Student: The target is ComR, a helix-turn-helix transcriptional repressor, and the binder is a nanobody. Where do they meet?

Target sequence: MPRPPSYDRDTALSKAVSLFWLKGYHGSSMKQIEQALDMRPGSIYATFGSKDGLFSEALANYAEQGGADLSEHMASYDSIVEGLQAYLRKIAGSCADVDCAPARACLIVKTLLEASNTNQALYSQAQSVLAAIETSFAELLESAKNQGEIAAKTDCRRLARLIQSQIMGLRSMAERNLSAAELEQLGDDMAAILEAYKAQN

Starting nanobody: QWQLVESGGGLVQAGGSLRLSCTASGFSALFAPKGWYRQTAGNEREWVAFIRLDGVAYYADSVKGRFTISRDNAKNTVYLQMNSLKPEDTAVYYCAAENRRRGSVKTYWGQGTPVTVSS

A model of the two together, with the target as the first chain:
Amino acid sequence: MPRPPSYDRDTALSKAVSLFWLKGYHGSSMKQIEQALDMRPGSIYATFGSKDGLFSEALANYAEQGGADLSEHMASYDSIVEGLQAYLRKIAGSCADVDCAPARACLIVKTLLEASNTNQALYSQAQSVLAAIETSFAELLESAKNQGEIAAKTDCRRLARLIQSQIMGLRSMAERNLSAAELEQLGDDMAAILEAYKAQN
Amino acid sequence: QWQLVESGGGLVQAGGSLRLSCTASGFSALFAPKGWYRQTAGNEREWVAFIRLDGVAYYADSVKGRFTISRDNAKNTVYLQMNSLKPEDTAVYYCAAENRRRGSVKTYWGQGTPVTVSS
């Protein structure tokens, strides 16, 4: 089946995500971008318009892959609440998979913090993506409420923000010099908080 | 799983316009890159247009300058504005969403919406 002409584009975006995660927006010179992407400056500008255009599309690529990964994770669970609890433990590196390792800090959050007073366009994009993630969790939790997994009176938007903050915090804590056991305990504690929201009897 | 529902197809005279809509549902479907394919009887589906979460759009050469893809993330909806339609644009148009994971892609398809362009 013919596909969109985006193979080179997707490869470039993946490399850009890695560079921007490591160096940040301001810490990534055009020379470093050229080397990381193996592209001449003219080709970068022709393809992406600008450094800001490249970064914007890299953030979109990162969010698209993150959404796909979470969707597949949740598809393995009949219970939405249990799936979310397992996801929190997976972030801490506590899962059945042999290659399970703690997640890294979120590029979107790193962008929000870096850009908050330095690049309003990137800040706005990072905020928009994070708001969309909150909305996605709220919709998932409404499904859990409609299925009877969580209490009928639950404010799903409010709970979605709590879960988003747990994920952001846990991924950030995984960047610390904590032992595997300490991260596992933290993941378990965060998953345990969701027990308070389960429907009674 | 993600569901895609197309609308907006129909009969139109050559030189006319149509706007197709595709509304996605399902957890995380908002984040998926989405696009349009079309198919005539006896042929493989042909890629038409594709749009990413940030609004960057790509087009097949056969439709550049005539078709515009856009998305409304608040409604989880993708649009295809088709202008200057030709009889060659007659096809069943399918919305597609790509679940992209670590070098693999699973494509979800809508039911298709027929478009007929009369001469």
């Amino acid at each position: 089946m013919p596909r969109p002409p985006s193979y080179d584009r997707d490869t470039a975006l993946s490399k850009a995500v890695s560079l921007f995660w490591l160096k940040g927006y301001h810490g990534s010179s055009m020379k470093q971008i050229e080397q990381a992407l193996d592209m001449r400056p003219g080709s970068i500008y022709a393809t992406f318009g600008s450094k800001d255009g490249l970064f914007s599309e890299a953030l979109a690529n990162y969010a698209e892959q993150g959404g796909a990964d979470l969707s597949e994770h949740m598809a393995s669970y009949d219970s939405i609440v249990e799936g979310l609890q397992a996801y929190l433990r997976k972030i801490a590196g506590s899962c059945a998979d042999v290659d399970c390792a703690p997640a890294r800090a979120c590029l979107i959050v790193k962008t929000l913090l870096e850009a908050s007073n330095t690049n309003q366009a990137l800040y706005s994009q990072a905020q928009s993506v994070l708001a969309a993630i909150e909305t996605s969790f709220a919709e998932l939790l409404e499904s859990a409420k409609n299925q009877g997994e969580i209490a009928a009176k639950t404010d799903c938007r409010r709970l979605a923000r709590l879960i988003q903050s747990q994920i952001m915090g846990l991924r950030s804590m995984a960047e610390r010099n904590l032992s595997a056991a300490e991260l596992e305990q933290l993941g378990d504690d965060m998953a345990a908080i969701l027990e308070a929201y389960k429907a009674q009897n | 799983q993600w569901q895609l529902v197309e609308s907006g197809g129909g009969l139109v005279q050559a030189g006319g316009s149509l706007r197709l809509s595709c509304t996605a549902s399902g957890f995380s479907a908002l984040f998926a890159p989405k696009g349009w394919y079309r198919q005539t009887a006896g042929n493989e589906r042909e890629w038409v247009a594709f749009i990413r979460l940030d609004g960057v759009a790509y087009y097949a050469d056969s439709v550049k300058g005539r078709f515009t893809i856009s998305r409304d993330n608040a409604k989880n909806t993708v649009y295809l504005q088709m202008n200057s339609l030709k009889p060659e644009d007659t096809a069943v148009y399918y919305c597609a969403a790509e679940n992209r994971r670590r070098g693999s892609v699973k494509t979800y398809w809508g039911q298709g919406t027929p478009v007929t362009v009369s001469s």

Tutor: On a mostly helical surface and the target's N-terminal loop. The binder's CDR1 covers a largely hydrophobic patch around target Leu70, Met74 and Leu140. CDR2 faces target Asp10, Glu57 and Glu64, while CDR3 reaches Asp10, Asp69 and Glu72. Numbering runs sequentially along each chain, without an antibody scheme. The structures are models, and every effect on binding comes from a computed interface score rather than a measurement.

Student: With the starting nanobody as the parent, what does Arg52→Gln do?

Tutor: The mutant ranks far lower. In CDR2, Arg52 forms salt bridges with target Asp10 and Glu64 and lies against Glu57. Neutral glutamine cannot supply that charge pairing, which probably explains the drop, though the mutant has no reliable pose to inspect.

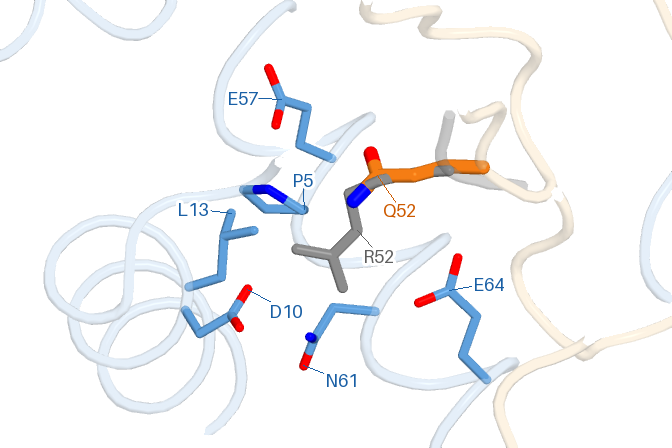
Arg52→Gln near target Asp10, Glu57 and Glu64, with the old side chain gray, the new one orange and target residues blue. Throughout, dashed lines are the polar contacts of just the one model drawn; the discussion ignores those that don't recur across predictions.

Student: What about Leu53→Asn + Arg100→Ile?

Tutor: It is expected to be a much weaker binder. CDR2's Leu53 rests on target Ala60 and Glu64, and CDR3's Arg100 pairs with Asp10. The substitutions remove a hydrophobic side chain and a positive charge together, and the modelled placement is too uncertain to describe new contacts.

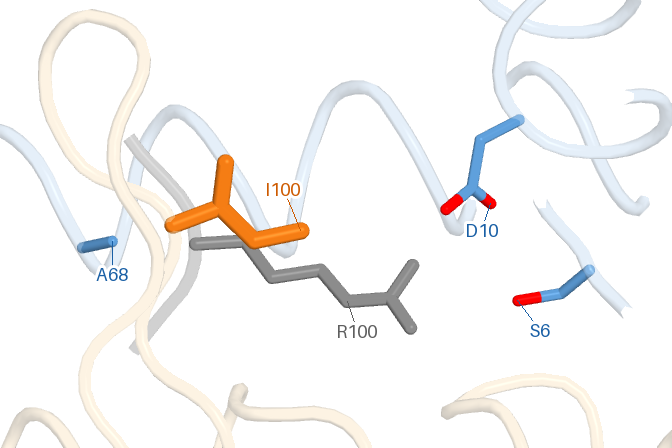
Arg100→Ile laid onto the parent's pose, with target Ser6, Asp10 and Ala68.

Student: And Leu30→Ile + Tyr58→Trp?

Tutor: This ranks higher and becomes the parent. In CDR1, Ile30 touches target Ala132 as leucine did. In CDR2, Trp58 gives up tyrosine's hydrogen bonds to target Arg9 and Glu57, but still lies against Arg9 and adds Pro5. Packing may matter more than hydrogen bonding here, although either substitution could be responsible.

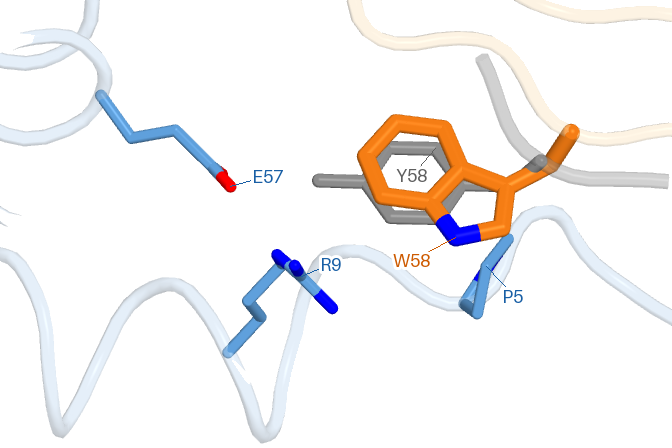
Tyr58→Trp beside target Pro5, Arg9 and Glu57.

Student: How does Asp54→Leu + Trp58→Phe compare?

Tutor: It is far superior by the score, and both substitutions carry forward. Asp54 held a negative charge against target Glu57 and Ala60. Leucine instead nestles among Leu59, Ala60, Gln125 and Val129, while Phe58 keeps tryptophan's partners. Binder Arg52 also gains a salt bridge to Glu57. Burying hydrophobic surface while removing an acid from beside another acid plausibly helps, but the two substitutions are not separated.

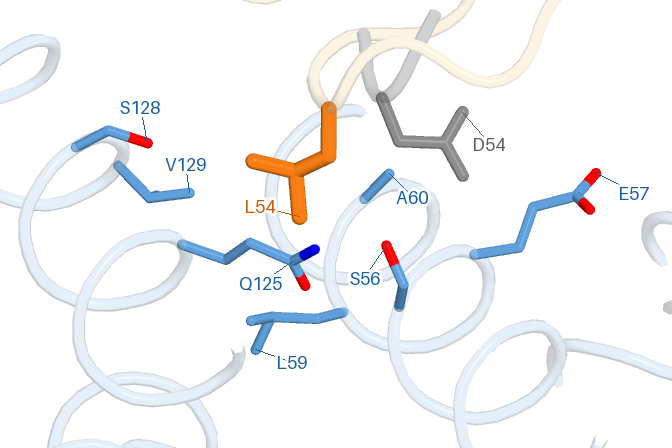
Asp54→Leu among target Glu57, Leu59, Ala60, Gln125 and Val129.

Student: What happens with Ser28→Ala + Phe58→Tyr?

Tutor: The rank is essentially unchanged, so the parent stays. In CDR1, Ala28 keeps serine's contact with target Gly67 and its backbone hydrogen bond to Ser136. Tyr58 recovers the hydrogen bonds to target Arg9 and Glu57 but leaves Pro5. Both substitutions could be neutral, or they could cancel.

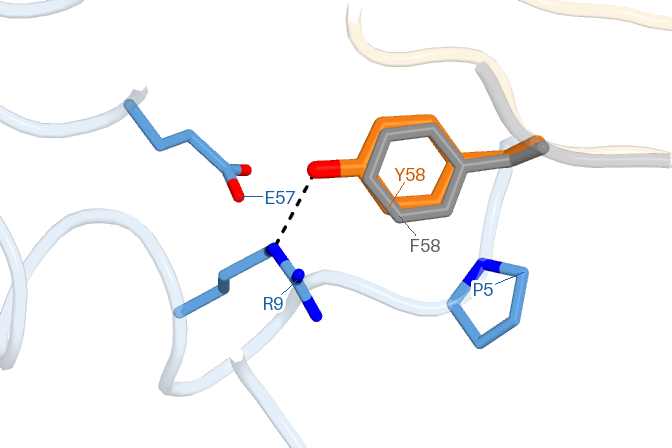
Phe58→Tyr with target Pro5, Arg9 and Glu57.

Student: And Leu54→Met + Phe58→Trp?

Tutor: That mutant ranks lower. Methionine keeps most of leucine's partners but misses target Leu59, and Trp58 adds contact with Glu57. Binder Leu53 loses both its packing and its backbone hydrogen bond to target Glu64. The longer and bulkier side chains may seat CDR2 less well.

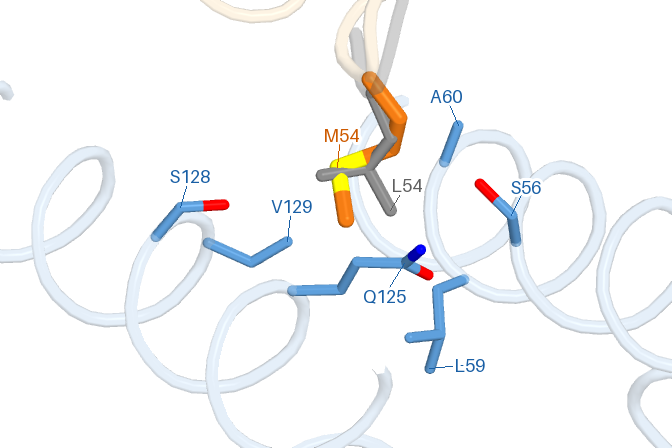
Leu54→Met near target Leu59, Ala60, Gln125 and Val129.

Student: What does Ser28→Ala do alone?

Tutor: It gives a binder expected to be stronger, which becomes the parent. Ala28 touches target Ser71 as well as Gly67, and the bond to Ser136 survives because it uses the binder's backbone. A methyl group seems to suit this spot better than a hydroxyl. That suggests Tyr58 offset the benefit when the two came together.

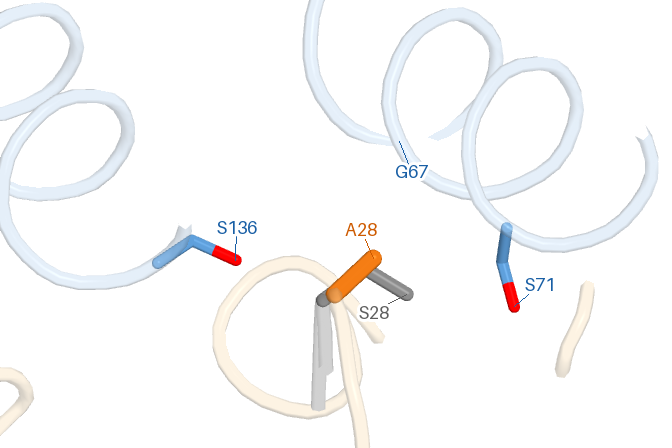
Ser28→Ala beside target Gly67, Ser71 and Ser136.

Student: How about Arg102→Met in CDR3?

Tutor: It ranks about level with the parent and is not kept. Arginine and methionine both merely graze target Gln65, so the charge at this position appears to contribute little.

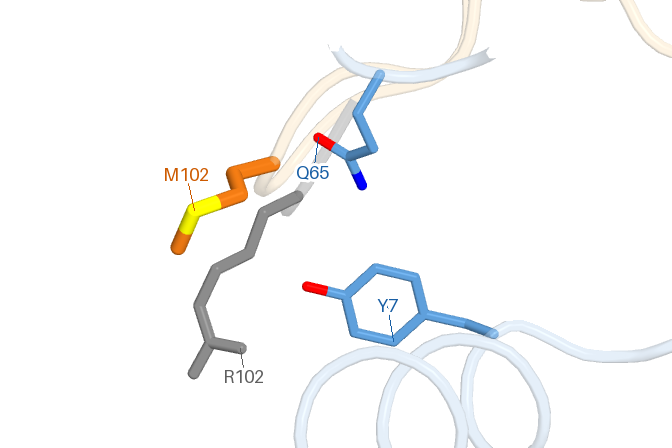
Arg102→Met with target Tyr7 and Gln65.

Student: What comes of Leu54→Gly + Phe58→Asn?

Tutor: A far inferior design by the score. Glycine has no side chain to fill the space among target Leu59, Ala60, Gln125 and Val129. Asn58 hardly reaches the target, where phenylalanine lay against Pro5 and Arg9. CDR1 contacts shift too, with binder Phe27 leaving target Ser136 and Phe137. Lost hydrophobic packing is the likely cost.

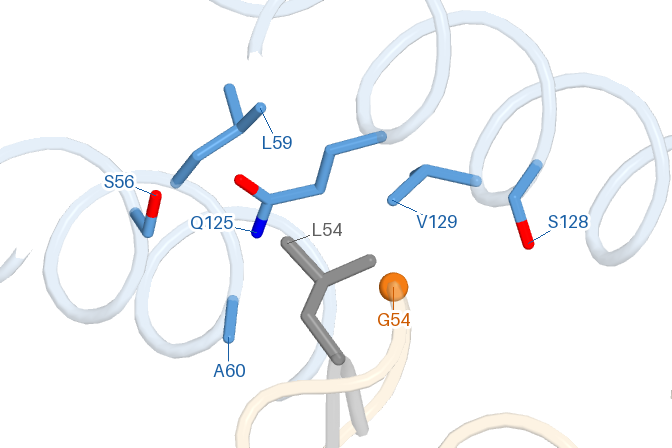
Leu54→Gly among target Leu59, Ala60, Gln125 and Val129.

Student: And Leu53→His + Arg100→Asp?

Tutor: Weaker binding is predicted. His53 holds on to target Glu64 but loses Ala60. Asp100 puts a negative charge near target Asp10, where arginine made a salt bridge. Its backbone gains a hydrogen bond to Gln65, and binder Arg102 pairs with target Asp69, but these apparently do not compensate.

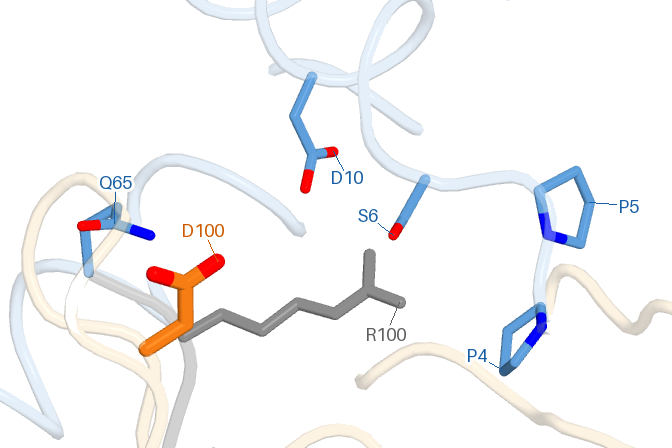
Arg100→Asp near target Pro5, Asp10 and Gln65.

Student: Where does Arg102→Pro + Ser104→Asp land?

Tutor: Roughly tied with the parent, which stays. Pro102 only brushes target Gln65, as arginine did, and neither residue at binder position 104 makes a lasting contact. This stretch of CDR3 probably tolerates change because it sits at the edge of the interface.

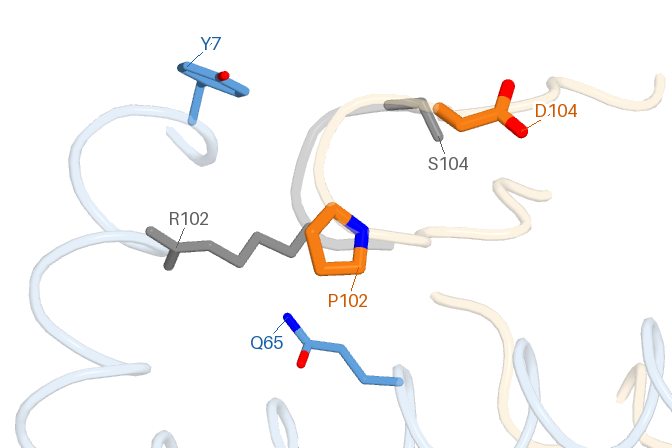
Arg102→Pro + Ser104→Asp with target Tyr7 and Gln65.

Student: What about Phe27→Leu + Pro33→Tyr, both in CDR1?

Tutor: The pair ranks lower. Phe27 spreads across target Leu70, Ser71, Met74, Ser136, Phe137 and Leu140, and the smaller leucine misses Ser136 and Phe137. Pro33 simply rested on target Glu64. Tyrosine adds hydrogen bonds to Asp10 and Glu64, but binder Leu53 stops packing against Glu64. The new bonds seem not to repay the lost packing.

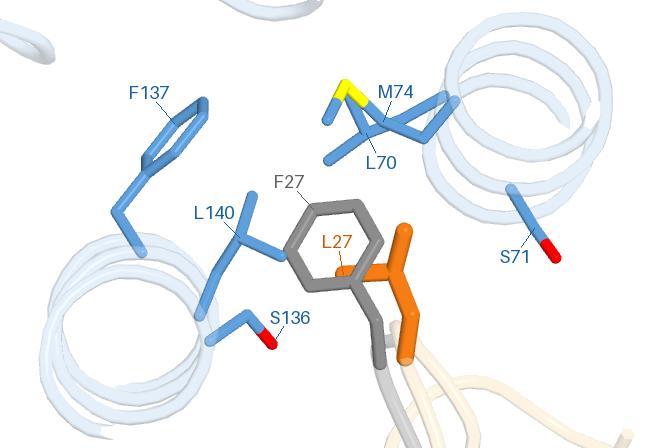
Phe27→Leu among target Leu70, Ser71, Met74, Ser136, Phe137 and Leu140.

Student: And Phe27→Arg + Arg100→Ala?

Tutor: By the score, it is inferior. Arg27 makes hydrogen bonds with target Ser71 and the Met74 backbone, yet retains only Leu140 of the ring's packing partners. Ala100 cannot pair with target Asp10. A charge on a hydrophobic patch and a missing salt bridge could each contribute.

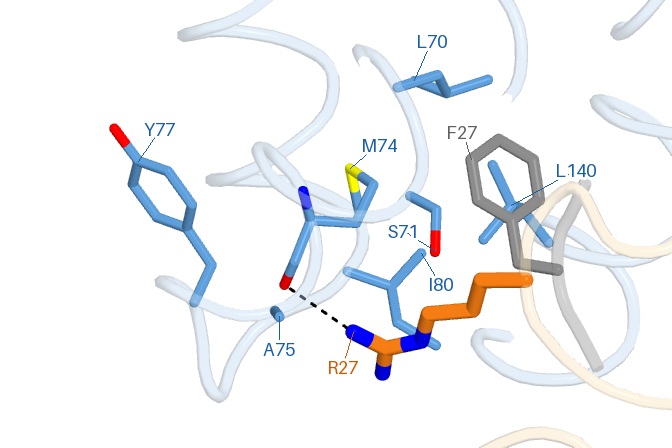
Phe27→Arg near target Leu70, Ser71, Met74 and Leu140.

Student: How does Phe31→Leu + Val56→Ala fare?

Tutor: It ranks higher and takes over as the parent. In CDR1, Leu31 keeps target Ile133 but drops Gly67 and Ala132. In CDR2, Ala56 touches Glu57 as valine did. Meanwhile binder Ile30 reaches target Thr135, and binder Leu53 reaches Val129. Smaller side chains may let their neighbours settle closer, but the contacts do not clearly explain the gain.

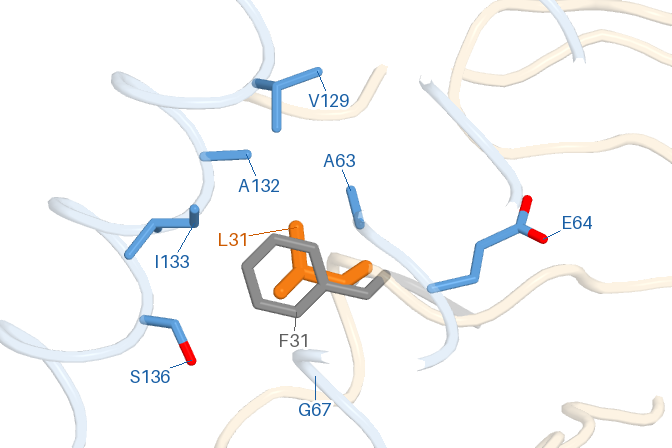
Phe31→Leu beside target Gly67, Ala132 and Ile133.

Student: What does Pro33→Tyr do by itself?

Tutor: The mutant is expected to be a far weaker binder. Proline sits against target Glu64, whereas tyrosine scarcely meets it here and lacks the hydrogen bonds it made alongside Leu27. Binder Ile30 loses target Thr135, and binder Phe50 loses Pro5. Compact, rigid proline may support a loop shape that tyrosine disturbs.

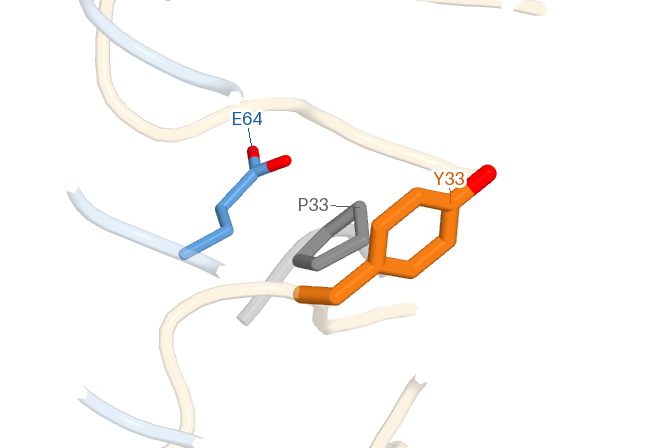
Pro33→Tyr with target Glu64.

Student: And Arg52→His + Leu54→Ser?

Tutor: This ranks far below the parent. Arg52 forms salt bridges with target Asp10, Glu57 and Glu64, while the shorter, mostly neutral histidine only touches and hydrogen-bonds to Glu64. Small, polar Ser54 skims Ser56 and Ala60, abandoning leucine's packing. CDR2 thus loses charge pairing and hydrophobic contact at once, and both probably matter.

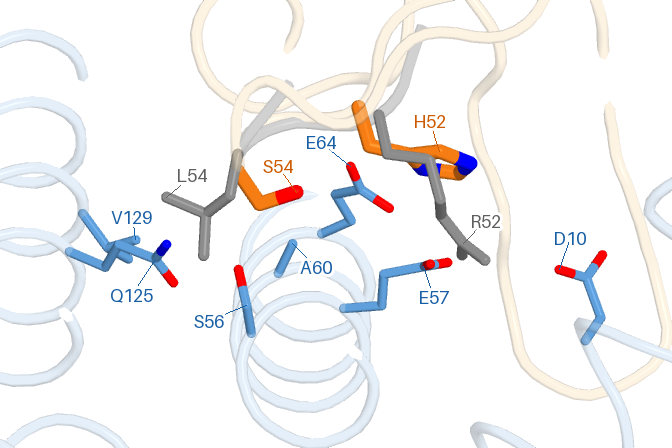
Arg52→His + Leu54→Ser near target Asp10, Glu57, Ala60, Glu64 and Val129.

Student: What about Phe27→Arg + Arg100→Lys?

Tutor: It is far inferior by the score. Lys100 preserves the salt bridge to target Asp10, though it loses arginine's hydrogen bond to the Pro5 backbone. Arg27 lies against target Met74 and Leu140 but gives up Leu70, Ser136 and Phe137. With the charge at 100 retained, suspicion falls on the missing ring, although lysine may have its own cost.

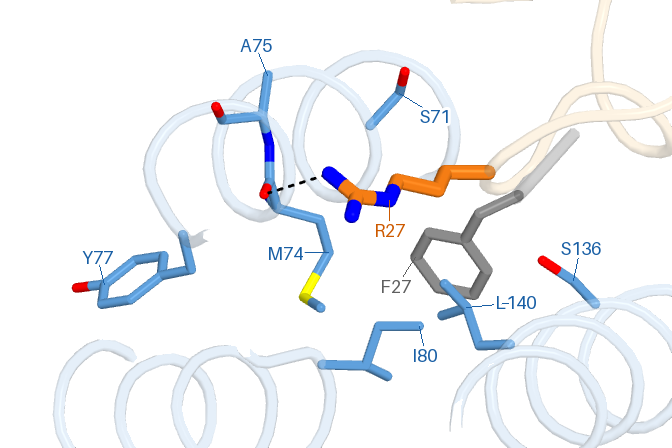
Phe27→Arg beside target Ser71, Met74, Ser136 and Leu140.

Student: And Phe27→Lys + Arg100→Tyr?

Tutor: Much weaker binding is expected. The mutant cannot be placed with confidence, so its contacts are unknown. Chemically, lysine is a poor substitute for a ring on the target's hydrophobic patch, and tyrosine cannot form a salt bridge with target Asp10.

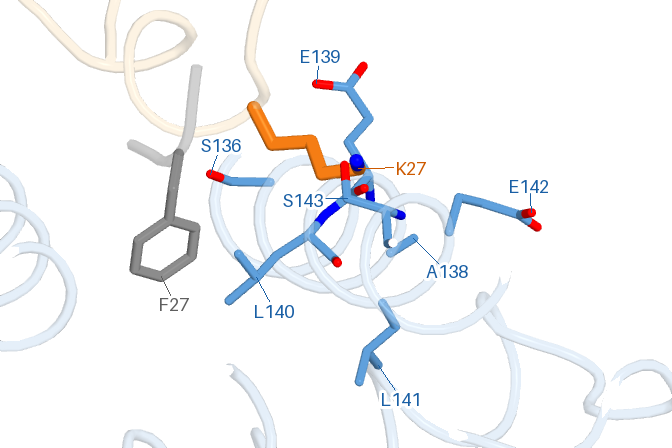
Phe27→Lys laid onto the parent's pose, with target Ser136, Glu139 and Leu140.

Student: Which design ranks highest overall?

Tutor: The parent carrying Ser28→Ala + Leu30→Ile + Phe31→Leu + Asp54→Leu + Val56→Ala + Tyr58→Phe. It ranks far higher than the start, and its interface is predicted with confidence.

Its sequence is: QWQLVESGGGLVQAGGSLRLSCTASGFAAILAPKGWYRQTAGNEREWVAFIRLLGAAFYADSVKGRFTISRDNAKNTVYLQMNSLKPEDTAVYYCAAENRRRGSVKTYWGQGTPVTVSS

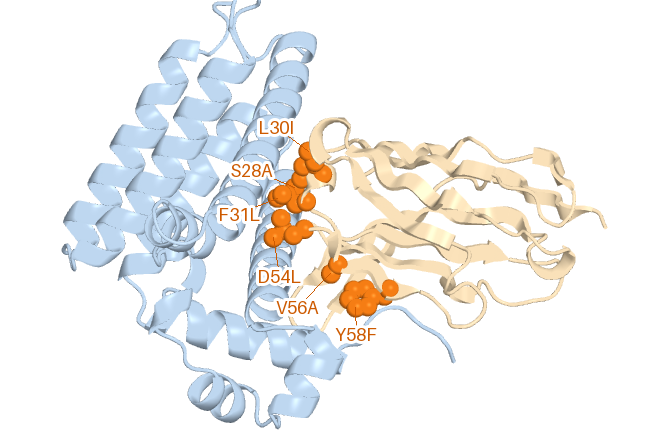
The whole final complex, with the target pale blue, the binder pale orange and side chains that differ from the start as orange spheres.

Student: So what does this target want from a binder?

Tutor: The predictions favor hydrophobic packing combined with positive charges aimed at the target's acids. For packing, they prefer binder Phe27 on the patch around target Leu70, Met74 and Leu140, Leu54 against Leu59 and Val129, and Phe58 over Pro5 and Arg9. For charge, they favor binder Arg52 among target Asp10, Glu57 and Glu64, and Arg100 by Asp10. Binder Arg101 pairs with target Asp69 and Glu72, and binder Trp47 and Phe50 cover the N-terminal loop, but no mutant tests those.

Around these anchors, the score favors small Ala28, compact Pro33 and aliphatic side chains at binder positions 30, 31, 53 and 56, while 102 and 104 look tolerant. It disfavors designs with a charge at 27, a tiny or polar residue at 54, tyrosine at 33, or no positive charge at 52 or 100. The preferences at 28, 33 and 52 rest on single substitutions. The others come from pairs and are less certain.